Side-chain replacements in a minibinder against a Sphingobium NTF2 family protein

The site on this target, a nuclear transport factor 2 (NTF2) family protein from Sphingobium, poses a problem of mixed chemistry. A helical stretch places leucine and valine close to glutamate and arginine, and the neighboring strands add further polar groups. A binder has to cover nonpolar surface while compensating any charged group that it shields from water.

Target sequence: MNSESSLQEMIDERLITKVLSRYWRGVDRCDVDLIMSAFHSDAIDHHAGHDRLAHDFAKAAVERMPLVAPGGTQHHVTNISIEVDGDTAWCEAYYHAIHNAGAQLNQMFGRYVHRFERREGEWKIAERWAVLDFTHTGPRTPFGSENNPATLRGQADKTDISYQRFS

Starting design, an 86-residue minibinder: MAELLKEFKEHKDDKTYTVKVYKVADGEYVLQATREPDDPDDDDEDNKPPKVENGEVDGPGVAVVYVETDEEVLELAEKLFEKISK

Predicted complex (target, then binder):
């Protein structure tokens, strides 16, 4: 492998990682356009024995999330393994999904397995399998800065401060 | 926007029991189930969110349910409501 091949592999892996980040940010902000932007238009998502166009999954996800997690969500992505072969890449990413259901904190631990494809110079997900490993639920007691009305709070929509750009 | 298909609600014994059924997409639904006391300081064990069965459990009092028709989920929700409000 020469220096140009190593550099291209690093670039591809970085671009794929940005797609993953875009997806999860979209979920946590209920930003359907951001979620859909992670998938090719014909991409298939496999969740809980249900197979559907990933764009249809995205539309359902933004409707479901406020009902199952009215206090918002965080999704943490780690242990990302990427194998690039030309215009195809396989990616496994571990997720830790944290749903604030008010008085309860619901956590899901699992992985997403992805087939990425580069089309017209852009990497996006072409097919995805959701894998659930285990879950946990327990009571949630807010404290500290959460009880301070002056604390800047995250929003699960486009009013979140992360959408602001100051010039 | 998720459609509220039906709400089962009953006030009994100083508590309000509710089951809400939302349609998120064809074949995908969210059930929300609550038991809320009239007195917010009441810490009775029976005030805890009810367990929702027959679906993916996202936590106490809430479930994502995959069934083929609206009629199927409404039947499940009615059975759940009868169980929690007995």
């Amino acid at each position: 492998m020469n220096s140009e091949s190593s550099l291209q592999e690093m670039i591809d892996e970085r671009l794929i990682t940005k797609v993953l980040s875009r997806y999860w940010r979209g979920v946590d902000r209920c930003d359907v356009d951001l979620i859909m932007s992670a998938f090719h238009s014909d991409a298939i998502d496999h969740h809980a024995g249900h197979d559907r166009l990933a764009h249809d999954f995205a539309k359902a996800a933004v409707e479901r999330m406020p009902l199952v997690a009215p206090g918002g969500t965080q999704h943490h992505v780690t242990n990302i393994s990427i194998e690039v072969d030309g215009d195809t890449a396989w990616c496994e990413a571990y997720y830790h999904a944290i749903h604030n259901a008010g008085a309860q904190l619901n956590q899901m631990f699992g992985r997403y397995v992805h087939r990425f494809e580069r089309r017209e110079g852009e990497w996006k997900i072409a097919e995805r399998w959701a894998v659930l490993d285990f879950t946990h639920t327990g009571p949630r007691t807010p404290f500290g800065s959460e009880n301070n009305p002056a604390t800047l709070r995250g929003q699960a929509d486009k009013t979140d401060i992360s959408y602001q750009r100051f010039s | 926007m998720a459609e509220l298909l039906k709400e089962f609600k009953e006030h009994k014994d100083d508590k309000t029991y509710t089951v809400k059924v939302y349609k998120v997409a064809d074949g995908e639904y969210v059930l929300q189930a609550t038991r809320e006391p009239d007195d917010p300081d009441d810490d009775d064990e029976d005030n805890k969110p009810p367990k929702v069965e027959n679906g993916e459990v996202d936590g106490p009092g809430v479930a994502v349910v995959y069934v083929e028709t609206d009629e199927e989920v409404l039947e499940l929700a009615e059975k759940l409501f009868e169980k929690i409000s007995k």

All structures and binding outcomes here are computational estimates, and none has been measured.

In the starting model, the binder meets the target mainly through its strands. Binder Y22, V30, D58 and V62 lie against the nonpolar patch formed by target L67 and V68, while binder E28 pairs with two target arginines. Each step applies one or more replacements to the best design so far, and replacements always refer to the binder.

Step 1 makes A2Y+E28W. The backbone of A2, in the N-terminal loop, hydrogen-bonds to target E63, and E28, on strand 3, forms salt bridges with target R52 and R64. The predicted consequence for complex formation is a large loss, and the starting design is retained. The variant cannot be placed reliably on the target. A bulky, neutral tryptophan probably makes a poor partner for the two arginines compared with a carboxylate, although the tyrosine may also contribute.

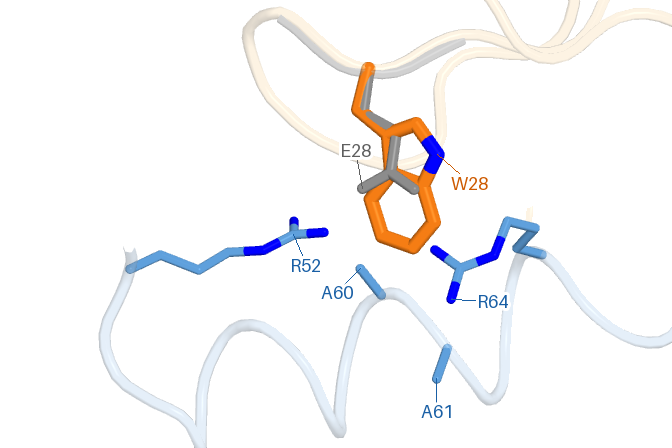
E28W laid onto the earlier pose near target R52, A60, A61 and R64, with the old side chain gray, the new one orange and target residues blue. Only one of the repeated predictions is pictured each time, with dashes for its possible hydrogen bonds; the description keeps to bonds found in a majority of the models.

Step 2 makes A2R+V62I+D70E. A2 has its backbone bond to target E63, V62 on strand 5 rests on target V68, and D70, in the helix, has no lasting contact. Checked in silico, the variant looks like an upgrade, and it becomes the best design so far. R2 keeps the backbone bond, adds a salt bridge to target E63 and lies along target E63, P66 and L67. I62 still touches target V68, and E70 remains uninvolved. Binder M1 loses its bond to target E63, and binder V24 leaves target A60 and R64. Arginine plausibly helps by offering both a positive tip and a long aliphatic stem, but its share is not isolated.

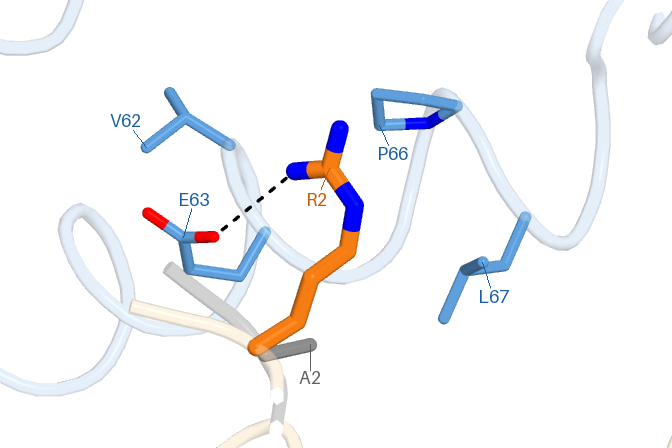
A2R with target V62, E63, P66 and L67.

Step 3 makes I84L, at a helix position with no persistent target contact. The computed effect on binding is strongly unfavorable, and the replacement is dropped. L84 is also out of contact, yet binder D58 comes away from target V68 and binder P60 from target T137. Altered packing within the binder might reach the interface, but no direct contact explains the result.

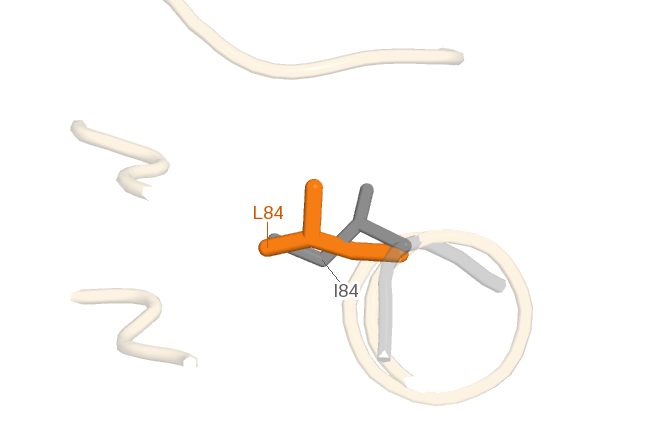
I84L, with no target residue near enough to draw.

Step 4 makes L31A+D58R+V64D. L31, on strand 3, does not engage the target. D58, on strand 4, touches target V68 and makes a backbone hydrogen bond to target N106, while V64, on strand 5, lies against target R64. The model indicates severely impaired binding, and none of the three is kept. No dependable bound arrangement emerges. New charges at two packing positions could be responsible, as could a fold weakened by shortening L31.

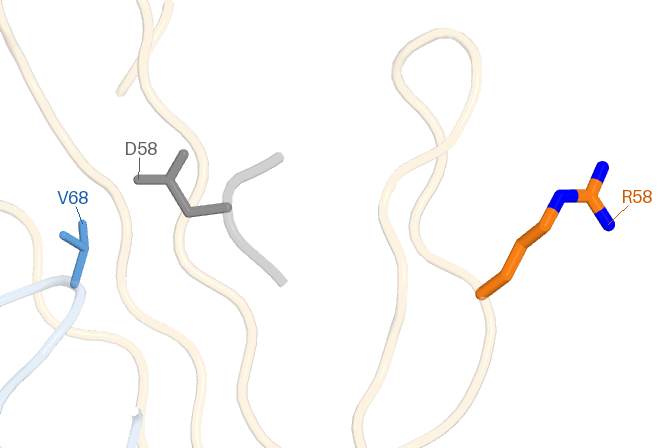
D58R laid onto the earlier pose beside target V68.

Step 5 makes Y22N+E28A. Y22, on strand 2, covers target L67, and E28 bridges target R52 and R64. Judged against the best design so far, the variant's predicted hold is far looser, and it is set aside. The model finds no well-defined complex. Removing an aromatic surface and a negative charge together probably costs two anchors, whose contributions cannot be separated here.

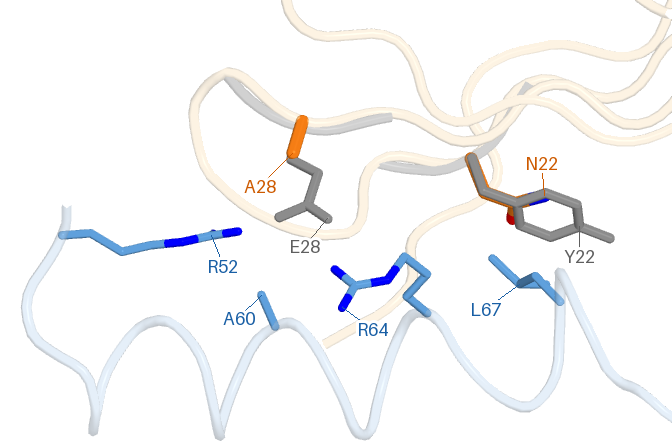
Y22N+E28A laid onto the earlier pose with target R52, A60, R64 and L67.

Step 6 makes V24L, on strand 2, where the valine now rests against target E63. For complex formation, the prediction is a large loss, so valine stays. The variant's placement on the target becomes uncertain. Leucine is longer and lacks the beta-branching that favors strands, which suggests that size or shape matters here beyond simple hydrophobicity.

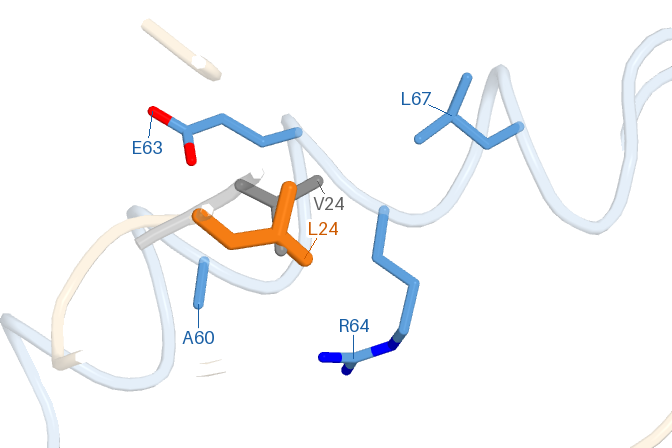
V24L with target A60, E63, R64 and L67.

Step 7 makes D58M+P60R. D58 touches target V68 and bonds through its backbone to target N106, and the loop residue P60 lies on target T137. In silico, the pair comes out as an upgrade and is carried forward. M58 contacts target V68 without the backbone bond, while R60 trades the contact with target T137 for a backbone hydrogen bond to target Q104. Methionine may suit a nonpolar neighbor better than aspartate does, and removing proline may free the loop to hydrogen-bond. Either change could account for the gain.

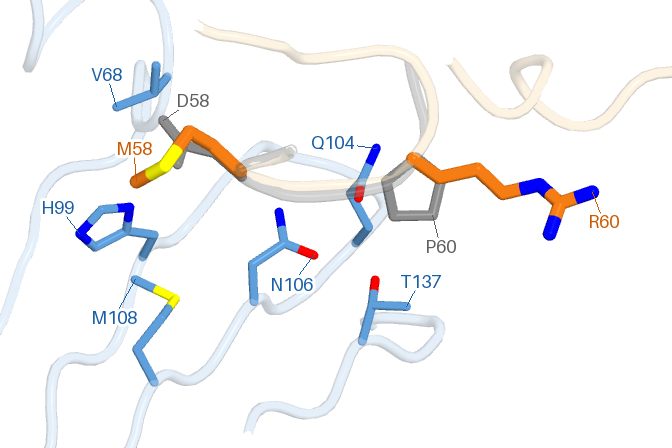
D58M+P60R with target V68, H99, Q104, N106, M108 and T137.

Step 8 makes M1Y+V24T+Q32A. M1 only grazes target E63, V24 sits against that same residue, and Q32, on strand 3, hydrogen-bonds to the backbone of target L67. The modelled effect on binding is highly unfavorable, and the variant is discarded. It has no trustworthy pose to inspect. A hydroxyl at position 24 may disturb packing, but the other two replacements prevent a firm assignment.

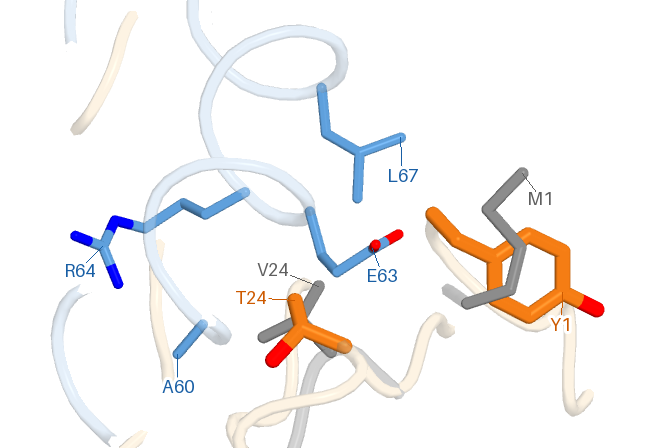
M1Y+V24T laid onto the earlier pose with target A60, E63, R64 and L67.

Step 9 makes V64I, at the valine lying against target R64. The model reports greatly impaired binding, and V64 is retained. I64 reaches both R64 and V68 of the target, and binder V24 regains target A60. However, binder M58 loses target V68, and binder R60 loses its bond to target Q104. The extra carbon may displace these neighbors, so that a local gain in contact comes at a wider cost.

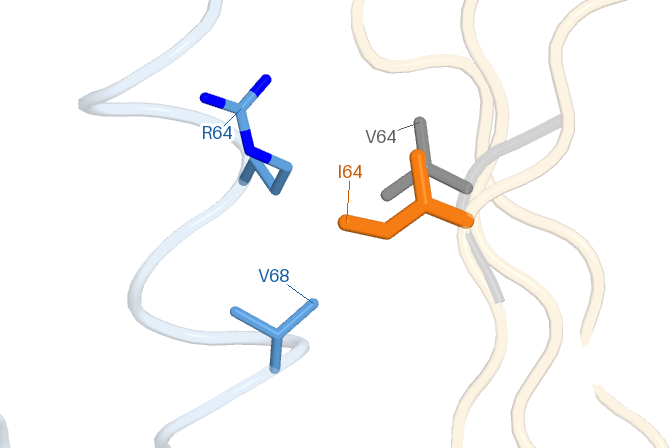
V64I with target R64 and V68.

Step 10 makes P50V, at a loop position with no regular target contact. Relative to the best design so far, the computed hold is much looser, and proline stays. V50 makes no lasting contact either, so the interface offers no explanation.

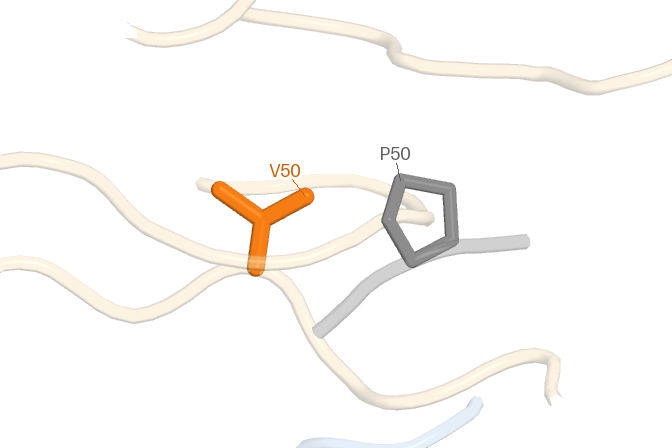
P50V, with the old binder laid onto the new pose and no target residue within drawing range.

Step 11 makes Q32L, replacing the glutamine that hydrogen-bonds to the backbone of target L67. The expected consequence for complex formation is a gain, and the variant becomes the best design so far. L32 only brushes target L67, while binder M58 acquires a backbone bond to target N106. The glutamine's hydrogen bond is evidently dispensable in the model. Leucine may be easier to desolvate beside the nonpolar patch, or may let the sheet settle differently.

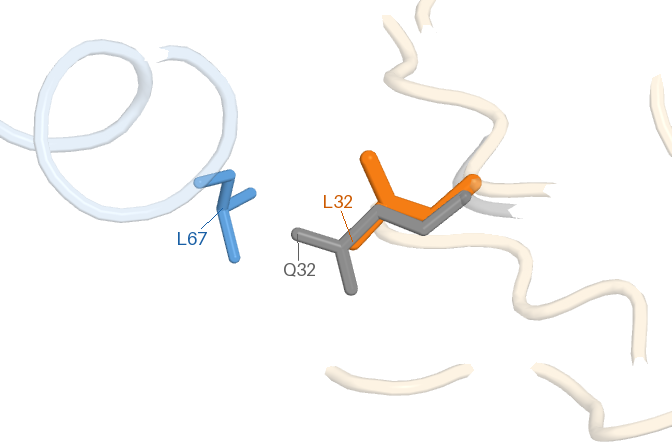
Q32L with target L67.

Step 12 makes Y22R, at the aromatic ring covering target L67. Checked computationally, it looks like a major downgrade and is not adopted. R22 finds no stable partner on the target, and the binder shifts position. This single replacement suggests that the ring's broad contact with the leucine helps seat the binder in a way that a flexible, charged chain does not.

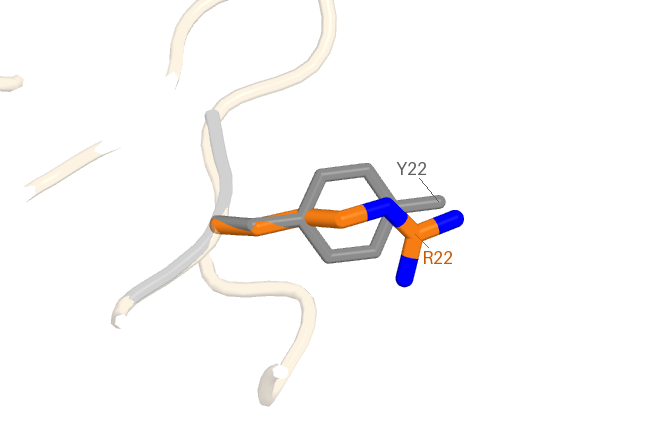
Y22R, with the old binder laid onto the new pose and no target residue close enough to show.

Step 13 makes P50V+E78K, at loop and helix positions that both lack steady contact with the target. The predicted effect on binding is essentially null, and the best design so far stands. Neither new residue engages the target, though binder A25 gains contact with target A60 and binder M58 loses its bond to target N106. The contrast with step 10 could reflect E78K, the Q32L background or variability in the prediction.

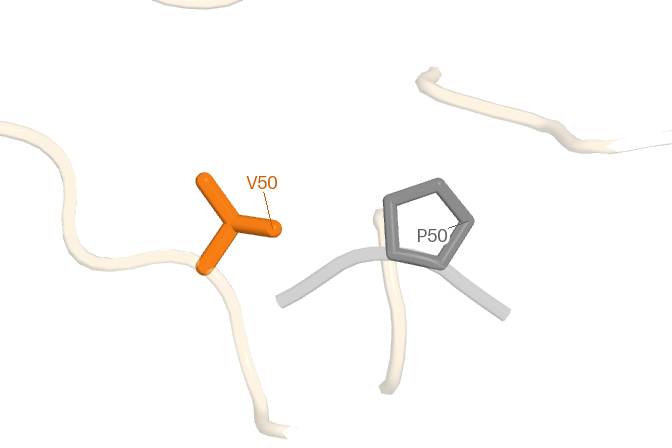
P50V, with the old binder laid onto the new pose and no target residue near enough to appear.

Step 14 makes N47K+Y66F. N47 is a loop residue without a consistent target contact, and Y66, on strand 5, leans on target H50. The model returns sharply impaired binding, and both replacements are dropped. The bound position is poorly defined, leaving open whether the added charge or the missing hydroxyl is responsible.

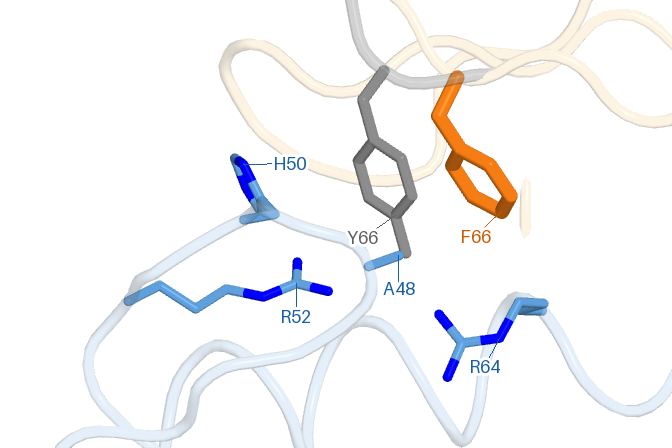
Y66F laid onto the earlier pose with target A48, H50, R52 and R64.

Step 15 makes A25S+Y66F. A25, on strand 2, just reaches target A60, and Y66 lies on target H50. Compared with the best design so far, the modelled hold is far looser, and the pair is not kept. F66 still contacts target H50, and S25 lightly touches target R52 and A60. Such similar contacts do not explain so large a decline.

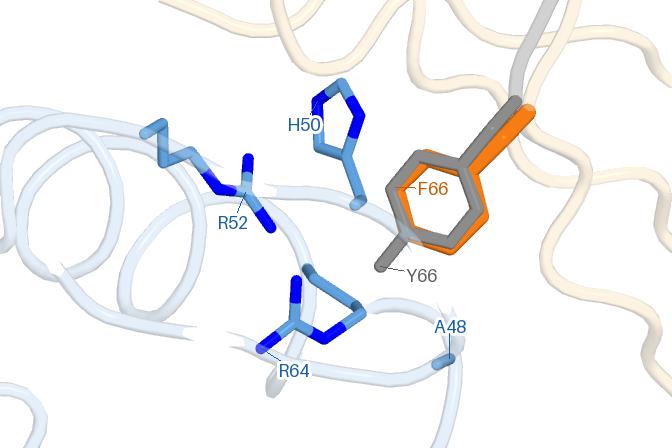
Y66F with target A48, H50, R52 and R64.

Step 16 combines A25S+N47K+Y66F. As before, A25 skims target A60, N47 has no steady partner and Y66 meets target H50. The computed consequence for complex formation is a large loss, and the variant is set aside. No reliable pose is obtained. All three variants containing Y66F fare poorly, which suggests a role for the tyrosine hydroxyl in this polar region, although Y66F is never tested alone.

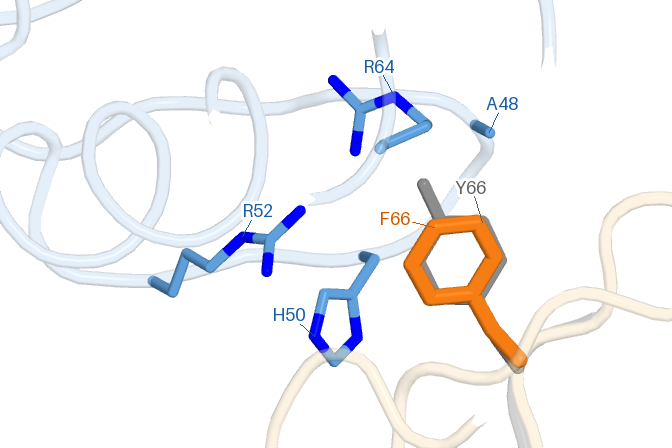
Y66F superimposed on the earlier pose near target A48, H50, R52 and R64.

Step 17 makes V24Y+V64I, at the valines touching target E63 and R64, respectively. In silico, this looks like a severe downgrade, and both valines remain. The model cannot settle on a placement. Crowding is a plausible cause, since enlarging either position alone is also unfavorable in steps 6 and 9.

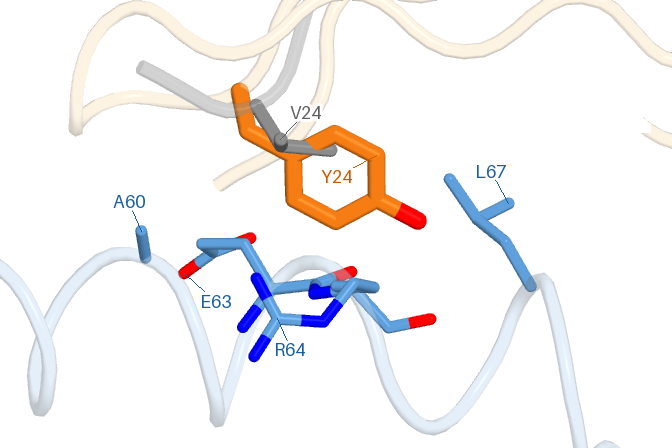
V24Y laid onto the earlier pose with target A60, E63, R64 and L67.

The best design overall is that of step 11, which carries A2R+Q32L+D58M+P60R+V62I+D70E. It is predicted to bind far better than the starting design, and its interface is modelled with confidence.

Final sequence: MRELLKEFKEHKDDKTYTVKVYKVADGEYVLLATREPDDPDDDDEDNKPPKVENGEVMGRGIAVVYVETEEEVLELAEKLFEKISK

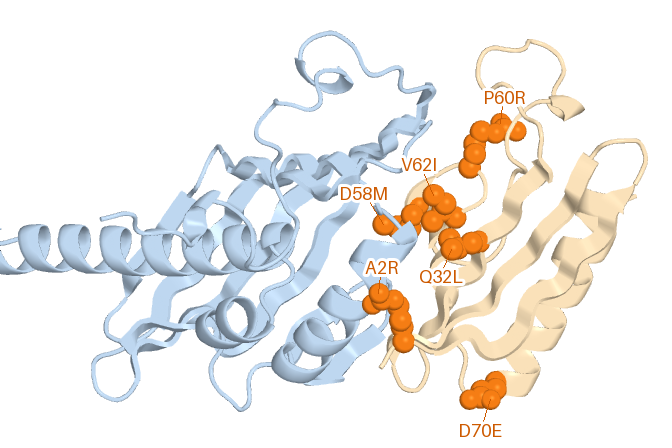
The whole final complex, with the target pale blue, the binder pale orange and side chains that differ from the start as orange spheres.

The predictions favor a binder that covers the target's nonpolar patch and pairs with the charges beside it. Aromatic Y22 and aliphatic V30 of the binder cover target L67, and binder I62 covers target V68. An arginine at binder position 2 complements target E63, while a glutamate at position 28 serves target R52 and R64. Compact valines are favored at binder positions 24 and 64, against target E63 and R64, as is a tyrosine at position 66 against target H50. At the periphery, binder M58 and R60 bond through their backbones to target N106 and Q104, binder P40 touches target P139, and leucine is preferred to glutamine at binder position 32.

Single replacements argue against enlarging binder V24 or V64 and against exchanging the Y22 ring for arginine. Combined replacements argue, less decisively, against removing the E28 charge or the Y66 hydroxyl and against making either valine polar. Positions outside the interface also call for care, since even the conservative I84L carries a large predicted cost.